A phenylalanine on a loop of the flagellar assembly factor FliW, from Bacillaceae, is surrounded in this complex by side chains from two helices of an 87-residue minibinder. FliW is the target, and its site combines aromatic and aliphatic surfaces with charged loops. Every structure here is computed, and every statement about binding rests on a prediction rather than a measurement.

The target sequence is: MKIQTQYFGEIDIHDDQRITFPTGIPGFQTETDFVLLNFDENPAFQLLQSITTAALAFVVINPFQFVTDYEIKLDEQLIKQLQIDEEADVLLLAFVTLNDALKSSTANLQAPIVVNQKRQLAKQFITHDSQYSTRELIFTTLSKAGEV

The starting binder is: QILDLLDLNSDEFFEFLKEISIDNEFLEELEENSDFGNSIKAIFLASLYYYFLKFIKAGYSEEEIEKKLKKVQKRFEKFLKRNFINQ

Predicted starting complex, target first:
């Protein structure tokens, strides 16, 4: 299908990249349809581009690439809302704030995006009992700690 | 010396990438597009910085890291041009 983007103009996207947020994203409740744009085969950073609003895109990560033991508990309401059949169908993403001081860049690991890849449905799931913050430093765990 | 690069800001890291690159055409396009300095340049720099940290943690030499970063840059450029710019 064809979509408009601010930086690439009109692009053709694959249907398997489409992600629907049935209730939108907090702060953007009317934005329900996005495409996950990749810039590599195994991307650390992806772009969650609105299908309807060319200027609206979010930088996202897979939190497991930055925090190996990342863990959340999905509640029954979320599982039902996203029609999740199997844990293997679940993809986790997190919104990123990139900083000019690259080491200061953060991700919201307290409220990840839960994606049912099979159904292509998603929701930002706010955890209440997380050991993670909404501004978790993402690059400090990748550096050689204590070697300086 | 390469560990000093861990504290670079985005502009300084971009200049480092320009210094090690044989072909700067793609980097010049990223720099010249002021609107582009938003999502795509930011994703590019964050992606390269991610791999930079991974290569340091893996213990590669400075020469090996530079070669690997060039490969990552070329892969990013190829992916971008194939999937978005030439549609």
């Amino acid at each position: 299908m064809k979509i408009q983007t601010q930086y690439f103009g009109e692009i053709d996207i694959h249907d398997d990249q489409r992600i629907t947020f049935p209730t939108g994203i907090p702060g953007f409740q009317t934005e329900t349809d996005f495409v996950l744009l990749n810039f590599d085969e195994n991307p650390a950073f992806q772009l969650l581009q609105s299908i309807t609003t060319a200027a609206l895109a979010f930088v996202v990560i897979n939190p497991f690439q930055f925090v190996t033991d990342y863990e959340i508990k999905l509640d029954e309401q979320l599982i039902k809302q996203l029609q999740i059949d199997e844990e293997a169908d679940v993809l986790l993403l997190a919104f990123v704030t990139l900083n000019d001081a690259l080491k200061s860049s953060t991700a919201n690991l307290q409220a990840p995006i839960v994606v049912n890849q099979k159904r292509q449905l998603a929701k930002q799931f706010i955890t209440h009992d997380s050991q993670y913050s909404t501004r978790e430093l993402i690059f400090t765990t990748l550096s050689k700690a204590g070697e300086v | 010396q390469i560990l000093d690069l861990l504290d670079l800001n985005s502009d300084e890291f971009f200049e480092f990438l320009k210094e090690i690159s044989i072909d700067n055409e793609f980097l010049e396009e990223l720099e010249e597009n002021s609107d582009f300095g938003n999502s795509i340049k930011a994703i590019f720099l964050a992606s390269l910085y991610y791999y930079f940290l991974k290569f340091i943690k893996a213990g590669y030499s400075e020469e090996e890291i530079e070669k690997k970063l060039k490969k990552v840059q070329k892969r990013f450029e190829k992916f971008l041009k194939r999937n978005f710019i030439n549609q």

Each step edits the running best, which at first is the starting binder, and is compared with it.

## Step 1: Positions 39 and 59

What does S39F+G59W do, given that the binder's Ser39 rests on the target's Tyr7 and its Gly59 has no lasting contact? The modelled interaction gets much weaker, and no reliable complex emerges. Either large ring could crowd its surroundings, or the loop may need glycine's flexibility.

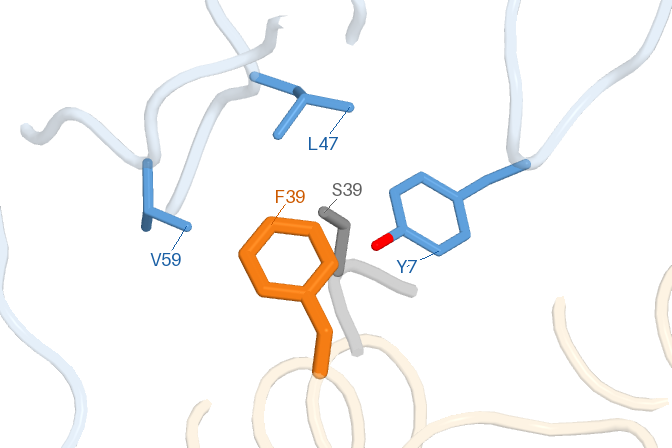
S39F is shown with the target's Tyr7, Leu47 and Val59, the old side chain in gray, the new in orange and the target in blue. These views use one predicted model apiece and draw its polar contacts as dashes; a bond that most other predictions lack is treated as absent in the text.

## Step 2: Positions 43, 50 and 79

How does I43Q+Y50P+F79Y fare? The old isoleucine meets the target's Phe39, Leu47 and Val59, the tyrosine meets Ala44, Phe66 and Leu142, and the phenylalanine lies along Asn38 to Glu41. Predicted affinity falls sharply, with no dependable pose. Proline probably disrupts the helix, and glutamine brings a polar group to a greasy surface.

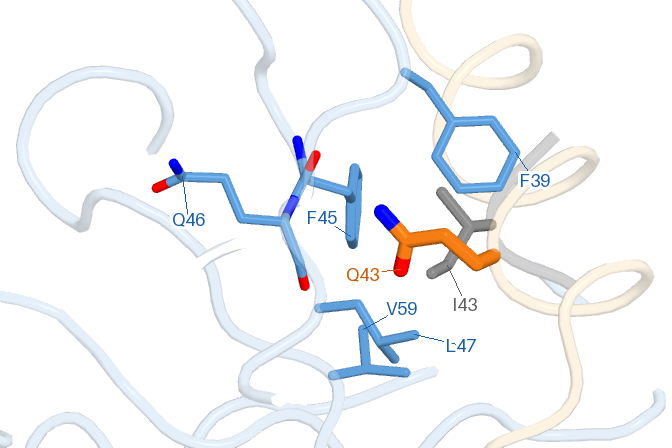
I43Q is shown with the target's Phe39, Leu47 and Val59.

## Step 3: Positions 36, 38 and 49

What follows from F36L+N38M+Y49D? The binder's Phe36 and Asn38 make little or no contact, while its Tyr49 lies against the target's Leu102, Lys103 and Phe139. The calculation strongly disfavors this design and cannot place it with confidence. Aspartate is the likeliest cause, since it trades a broad ring for a charge beside nonpolar side chains.

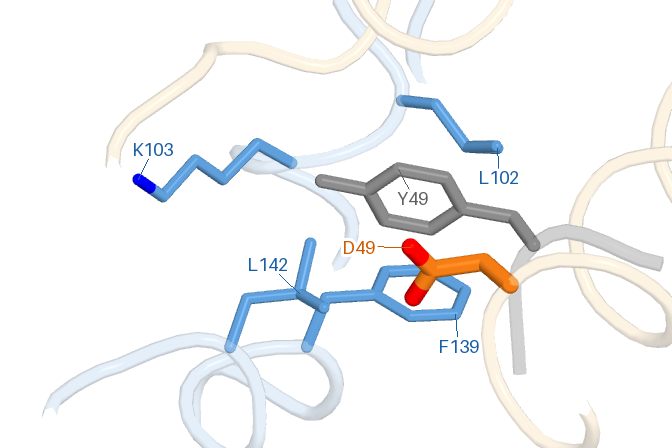
Y49D is shown with the target's Leu102, Lys103 and Phe139.

## Step 4: Positions 43, 46 and 79

What about I43V+A46T+F79Y? Besides the binder's Ile43 and Phe79, this changes its Ala46, which sits on the target's Phe45 and Leu98. Predicted affinity holds about level, and the running best stays. Valine keeps isoleucine's partners and adds the target's Phe45, threonine keeps alanine's, and tyrosine gives up only Glu41. The similar shapes probably explain this tolerance, which also makes F79Y an unlikely cause of the loss in step 2.

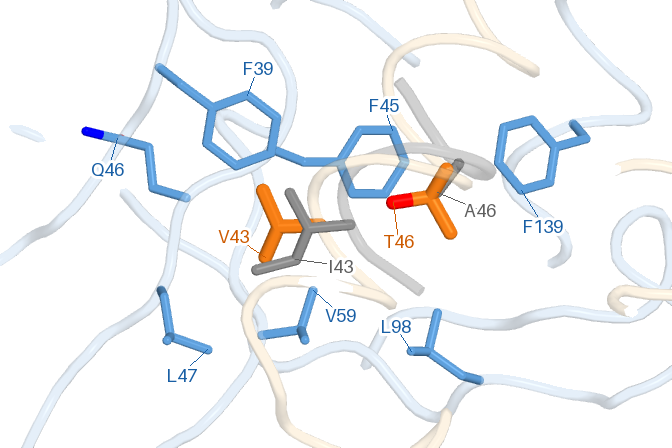
I43V+A46T is shown with the target's Phe39, Phe45, Leu47 and Leu98.

## Step 5: Positions 43 and 50

Where does I43L+Y50W lead, with the old isoleucine on the target's Phe39, Leu47 and Val59 and the old tyrosine on Ala44, Phe66 and Leu142? The modelled interaction gets stronger, and this design becomes the running best.

The pose shifts. The binder's Leu43 now meets the target's Phe45 and Gln46, while its Trp50 spans Ala44, Phe45, Phe66 and Phe139. Tryptophan's larger face plausibly suits this aromatic cluster, though the two edits share the credit.

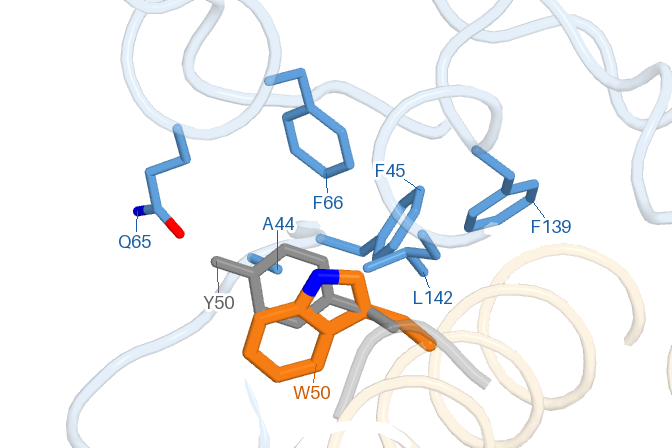
Y50W is shown with the target's Ala44, Phe45, Phe66 and Phe139.

## Step 6: Positions 39, 79 and 84

What does S39L+F79I+F84Y bring? In the shifted pose, the binder's Ser39 hydrogen-bonds to the backbone of the target's Ala57, its Phe79 covers the target's Phe8 and Leu37 to Phe39, and its Phe84 has no stable partner. The result is expected to be a stronger binder and takes over as the running best.

The new Leu39 lies against the target's Tyr7 and Leu47, and Ile79 against Phe39 and Asp40. Tyr84 settles among the target's Phe8, Ile11, Leu37 and Phe39, with a hydrogen bond to the Asn38 backbone. The smaller residue at 79 may make room for this ring, but no edit is tested alone.

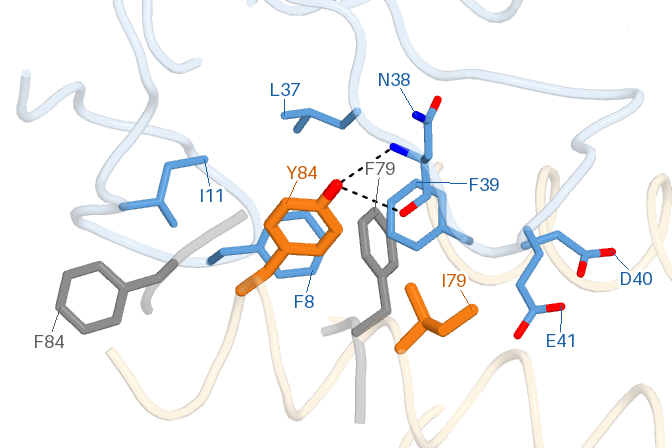
F84Y+F79I is shown with the target's Phe8, Ile11, Leu37, Asn38 and Phe39.

## Step 7: Positions 9, 39 and 42

How does N9L+L39Q+A42M compare? The binder's Asn9 touches the target's Asp100, its Leu39 touches Tyr7 and Leu47, and its Ala42 grazes Leu98. It underperforms badly in silico. Gln39 hydrogen-bonds to the target's Tyr7 and Met42 reaches Leu98, but Leu9 has no steady contact. The binder also loses Ser10's hydrogen bonds to the target's Asp100 and Asp7's salt bridge to Lys103, so loosening at this edge may outweigh the gains.

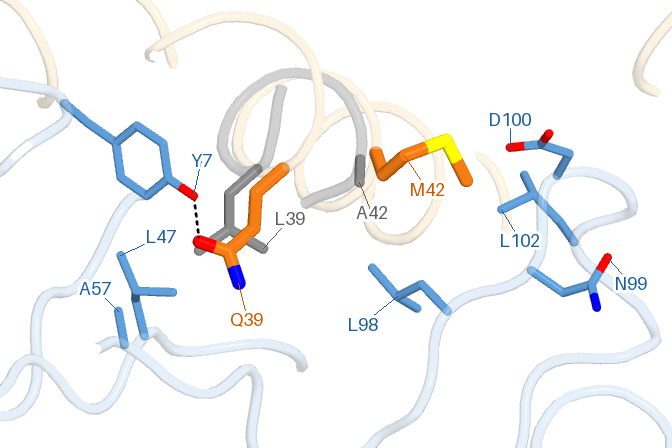
L39Q+A42M is shown with the target's Tyr7, Leu47 and Leu98.

## Step 8: Positions 40 and 49

What comes of I40L+Y49F, where the isoleucine meets the target's Tyr7 and Phe8 and the tyrosine meets Leu102 and Phe139? Predicted affinity falls. Leu40 exchanges the target's Tyr7 for Phe39, and Phe49 keeps its partners and adds Lys103. However, the binder's Ser10 loses its backbone bond to the target's Asp100, and the Lys103 salt bridge goes. The tyrosine hydroxyl may help organize this edge, although no hydrogen bond from it is seen.

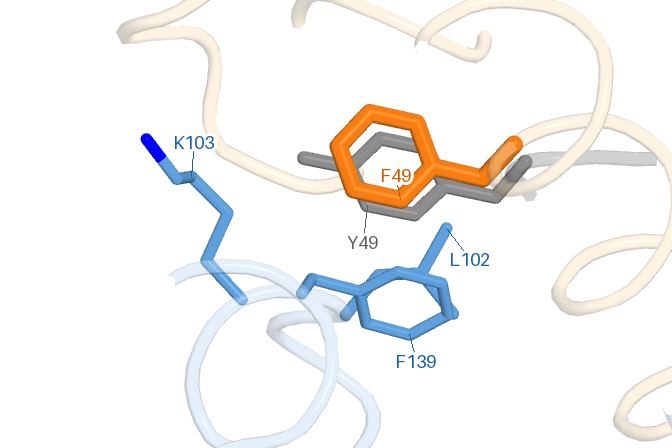
Y49F is shown with the target's Leu102, Lys103 and Phe139.

## Step 9: Positions 47 and 49

And S47M+Y49R, which replaces a serine skimming the target's Phe45 and that same tyrosine? The design is disfavored by the calculation. Met47 makes only glancing contacts, while Arg49 lies on the target's Leu102, Lys103 and Phe139. The binder's Ser10 slips off Leu102 and rearranges its bonding to Asp100. A flexible cation beside a lysine is probably a poor substitute for the ring.

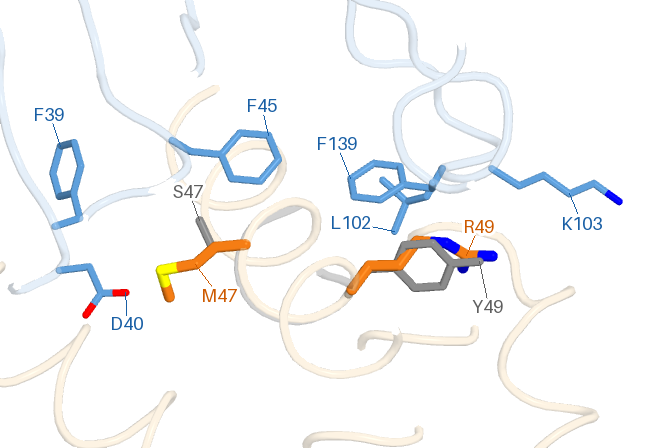
Y49R+S47M is shown with the target's Phe45, Leu102, Lys103 and Phe139.

## Step 10: Positions 7, 53 and 80

What is the effect of D7T+L53N+L80M? The aspartate pairs with the target's Lys103, Leu53 rests on Phe139, and Leu80 on Phe8 and Phe39. The modelled interaction is essentially unchanged, and the edits are not kept. Met80 preserves its contacts, while Thr7 and Asn53 almost let go of theirs. The salt bridge and the Leu53 contact therefore seem dispensable.

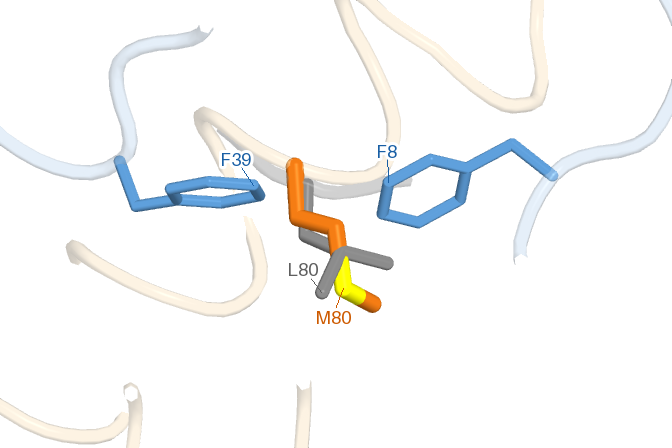
L80M is shown with the target's Phe8 and Phe39.

## Step 11: Positions 9 and 38

What happens with N9D+N38R, when the first asparagine touches the target's Asp100 and the second has no regular partner? This is expected to be a weaker binder. Arg38 stays unengaged, and Asp9 takes over the salt bridge to the target's Lys103, while the binder's Ser10 loses its hydrogen bonds to Asp100. The new charge may pull the loop toward the lysine and away from the aspartate.

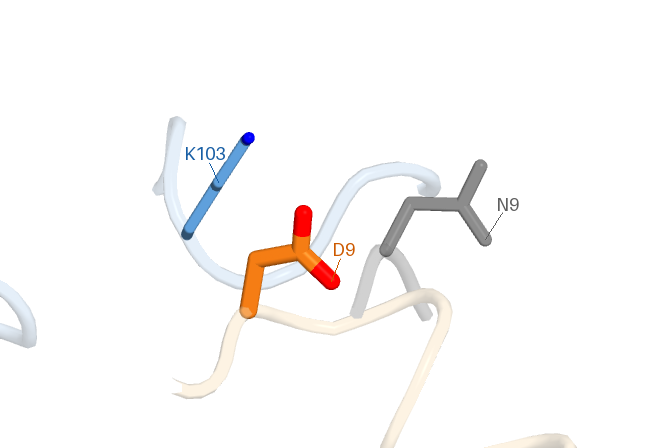
N9D is shown with the target's Lys103, with the old binder laid onto the new pose.

## Step 12: Positions 49, 57 and 80

How does Y49P+K57Y+L80I turn out? The tyrosine contacts the target's Leu102 and Phe139, the lysine Leu142, and the leucine Phe8 and Phe39. Predicted affinity falls steeply, and no trustworthy arrangement is found. Proline is the main suspect, as it removes both the ring and a backbone hydrogen-bond donor within a helix.

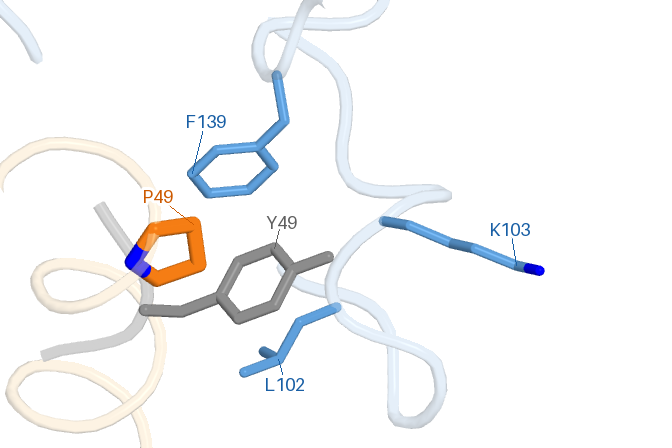
Y49P is shown with the target's Leu102, Lys103 and Phe139.

## Step 13: Positions 10, 43 and 49

What does S10A+L43A+Y49I do? The serine hydrogen-bonds to the target's Asp100, the leucine meets Phe39 and Phe45, and the tyrosine meets Leu102 and Phe139. The modelled interaction gets far weaker. Ala10 keeps the backbone bond but lacks the hydroxyl, and Ala43 no longer reaches the target's Phe45. Ile49 retains its partners, though the binder's Trp50 loses Phe139. Trimming these side chains together probably leaves the interface underfilled.

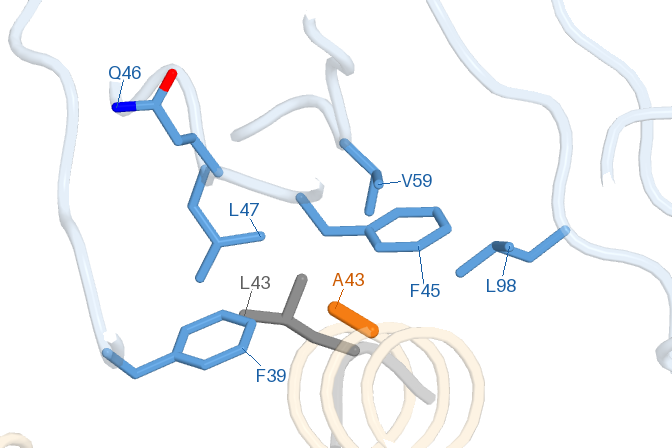
L43A is shown with the target's Phe39 and Phe45.

## Step 14: Positions 35 and 80

What changes under D35R+L80I, with the aspartate just brushing the target's Tyr7 and the leucine on Phe8 and Phe39? The design performs about equally in silico, so the running best stands. Arg35 makes no lasting contact, and Ile80 keeps both rings. This tolerance suggests that the other edits caused the loss in step 12.

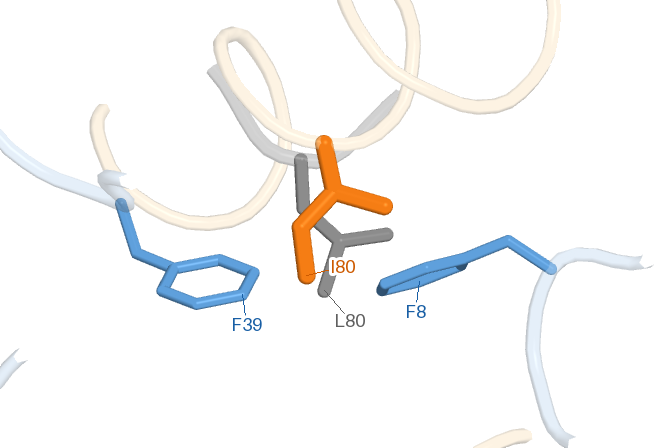
L80I is shown with the target's Phe8 and Phe39.

## Step 15: Positions 54, 79 and 80

How about K54N+I79L+L80I? The lysine has no steady partner, the isoleucine meets the target's Phe39 and Asp40, and the leucine meets Phe8 and Phe39. The calculation has no real preference, and nothing is carried forward. Asn54 remains unengaged and both swapped residues keep their partners, so nonpolar bulk seems to matter more here than branching.

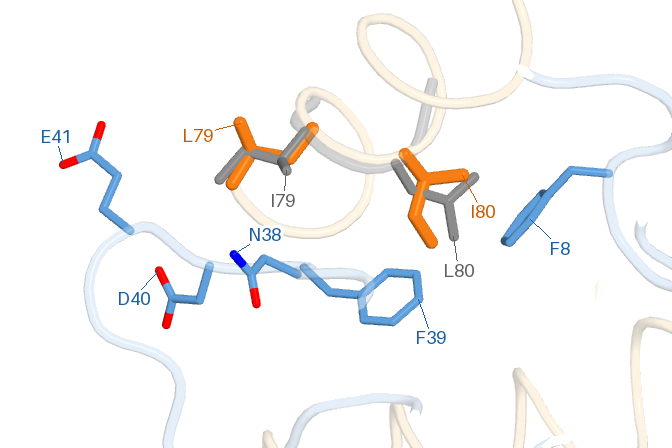
I79L+L80I is shown with the target's Phe8, Phe39 and Asp40.

## Step 16: Positions 46 and 50

What results from A46F+W50Q? The alanine sits against the target's Phe45 and Leu98, and the tryptophan spans Ala44, Phe45, Gln65, Phe66 and Phe139. This is expected to be a much weaker binder, with no credible pose. Phenylalanine may overfill a space that accepts alanine or threonine, while glutamine cannot supply an aromatic face.

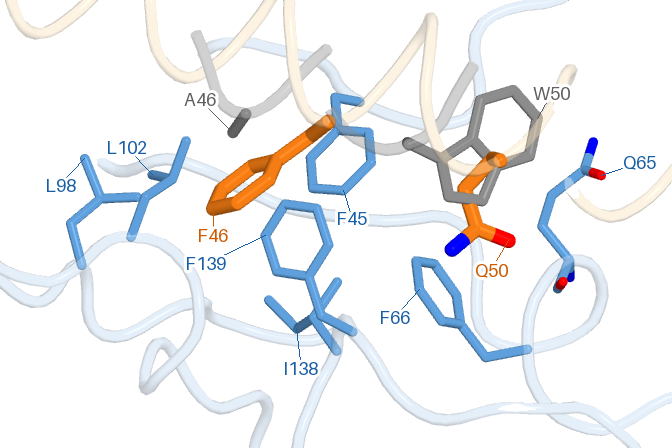
A46F+W50Q is shown with the target's Phe45, Phe66, Leu98 and Phe139.

## Step 17: Positions 36 and 50

Where does F36V+W50F land, replacing that tryptophan and a phenylalanine that grazes the target's Tyr7 and Phe8? It underperforms in silico. Val36 remains marginal. Phe50 keeps the target's Ala44, Gln65 and Phe66 and gains Leu142, but loses Phe45 and Phe139. A single ring appears too small to bridge the cluster as tryptophan does.

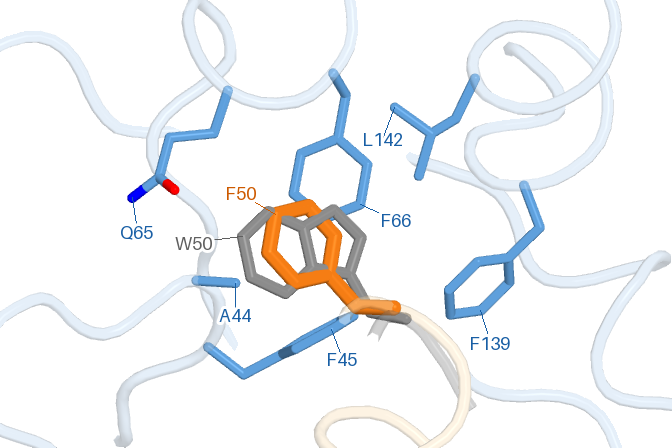
W50F is shown with the target's Phe45, Phe66, Phe139 and Leu142.

## Step 18: Positions 8, 79 and 85

What follows from L8R+I79M+I85Q? The binder's Leu8 and Ile85 lightly touch the target's Leu102 and Phe8, respectively, and its Ile79 meets Phe39 and Asp40. Predicted affinity falls a long way. Met79 keeps its partners and adds the target's Asn38, while Arg8 and Gln85 have no stable contacts. The binder's Asn9 and Ser10 lose their hold on Asp100, hinting that Leu8 helps position this loop.

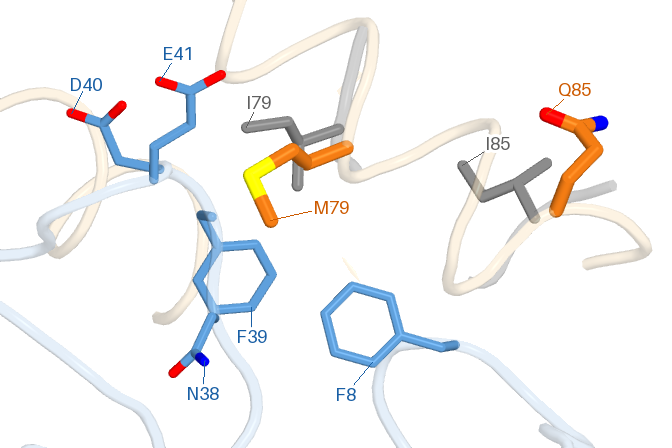
I79M+I85Q is shown with the target's Phe8, Asn38, Phe39 and Asp40.

## Step 19: Positions 8 and 39

What does L8D+L39G do, with the first leucine grazing the target's Leu102 and the second lying on Tyr7 and Leu47? The modelled interaction gets weaker. Gly39 scarcely reaches the target's Tyr7, Asp8 finds no partner, and the binder's Ser10 again loses its bonds to Asp100. Lost packing, glycine's poor fit in a helix and a disturbed loop could all contribute.

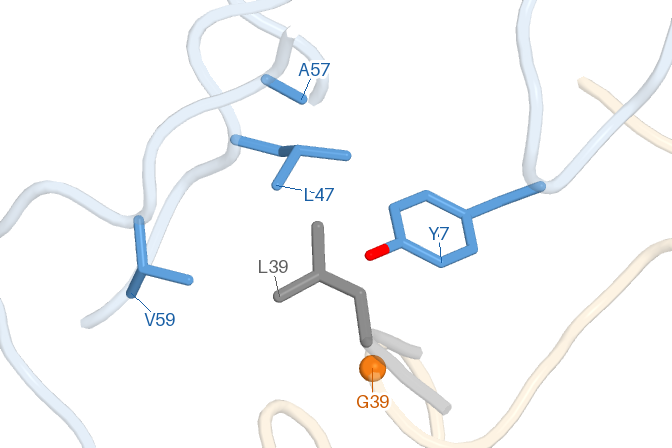
L39G is shown with the target's Tyr7 and Leu47.

## What FliW wants from a binder

The overall best is the design from step 6, carrying S39L+I43L+Y50W+F79I+F84Y. It has a confidently modelled interface and is expected to be a stronger binder than the start.

Its sequence is: QILDLLDLNSDEFFEFLKEISIDNEFLEELEENSDFGNLIKALFLASLYWYFLKFIKAGYSEEEIEKKLKKVQKRFEKILKRNYINQ

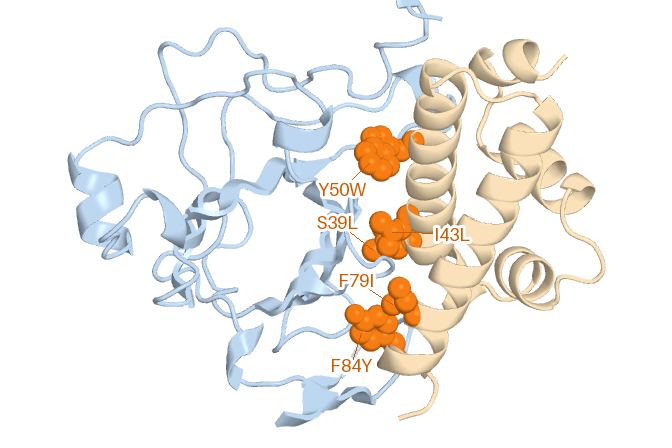
The final complex shows the target in pale blue, the binder in pale orange and the side chains that differ from the start as orange spheres.

The predictions favor a helix with a well-fitted nonpolar face. Binder position 50 does best with tryptophan across the target's Phe45, Phe66 and Phe139. Beside it, the favored choices are tyrosine at 49 against Leu102 and Phe139, a small residue at 46, and medium aliphatic side chains at 39 and 43. On the next helix, Tyr84 and nonpolar residues at 79 and 80 enclose the target's Phe39, with some freedom of shape at the latter two.

The calculations also favor keeping the binder's Leu8, Asn9 and Ser10, whose loop and helix tip hold the target's Asp100. The hydrogen bonds there are disturbed in many weaker designs, whereas the salt bridge to Lys103 appears optional.

The designs they disfavor put proline in the central helix, polar or undersized residues on its nonpolar face, large rings at 39 or 46, or a charge at 8 or 9. Because edits always come in groups, each of these preferences is an inference.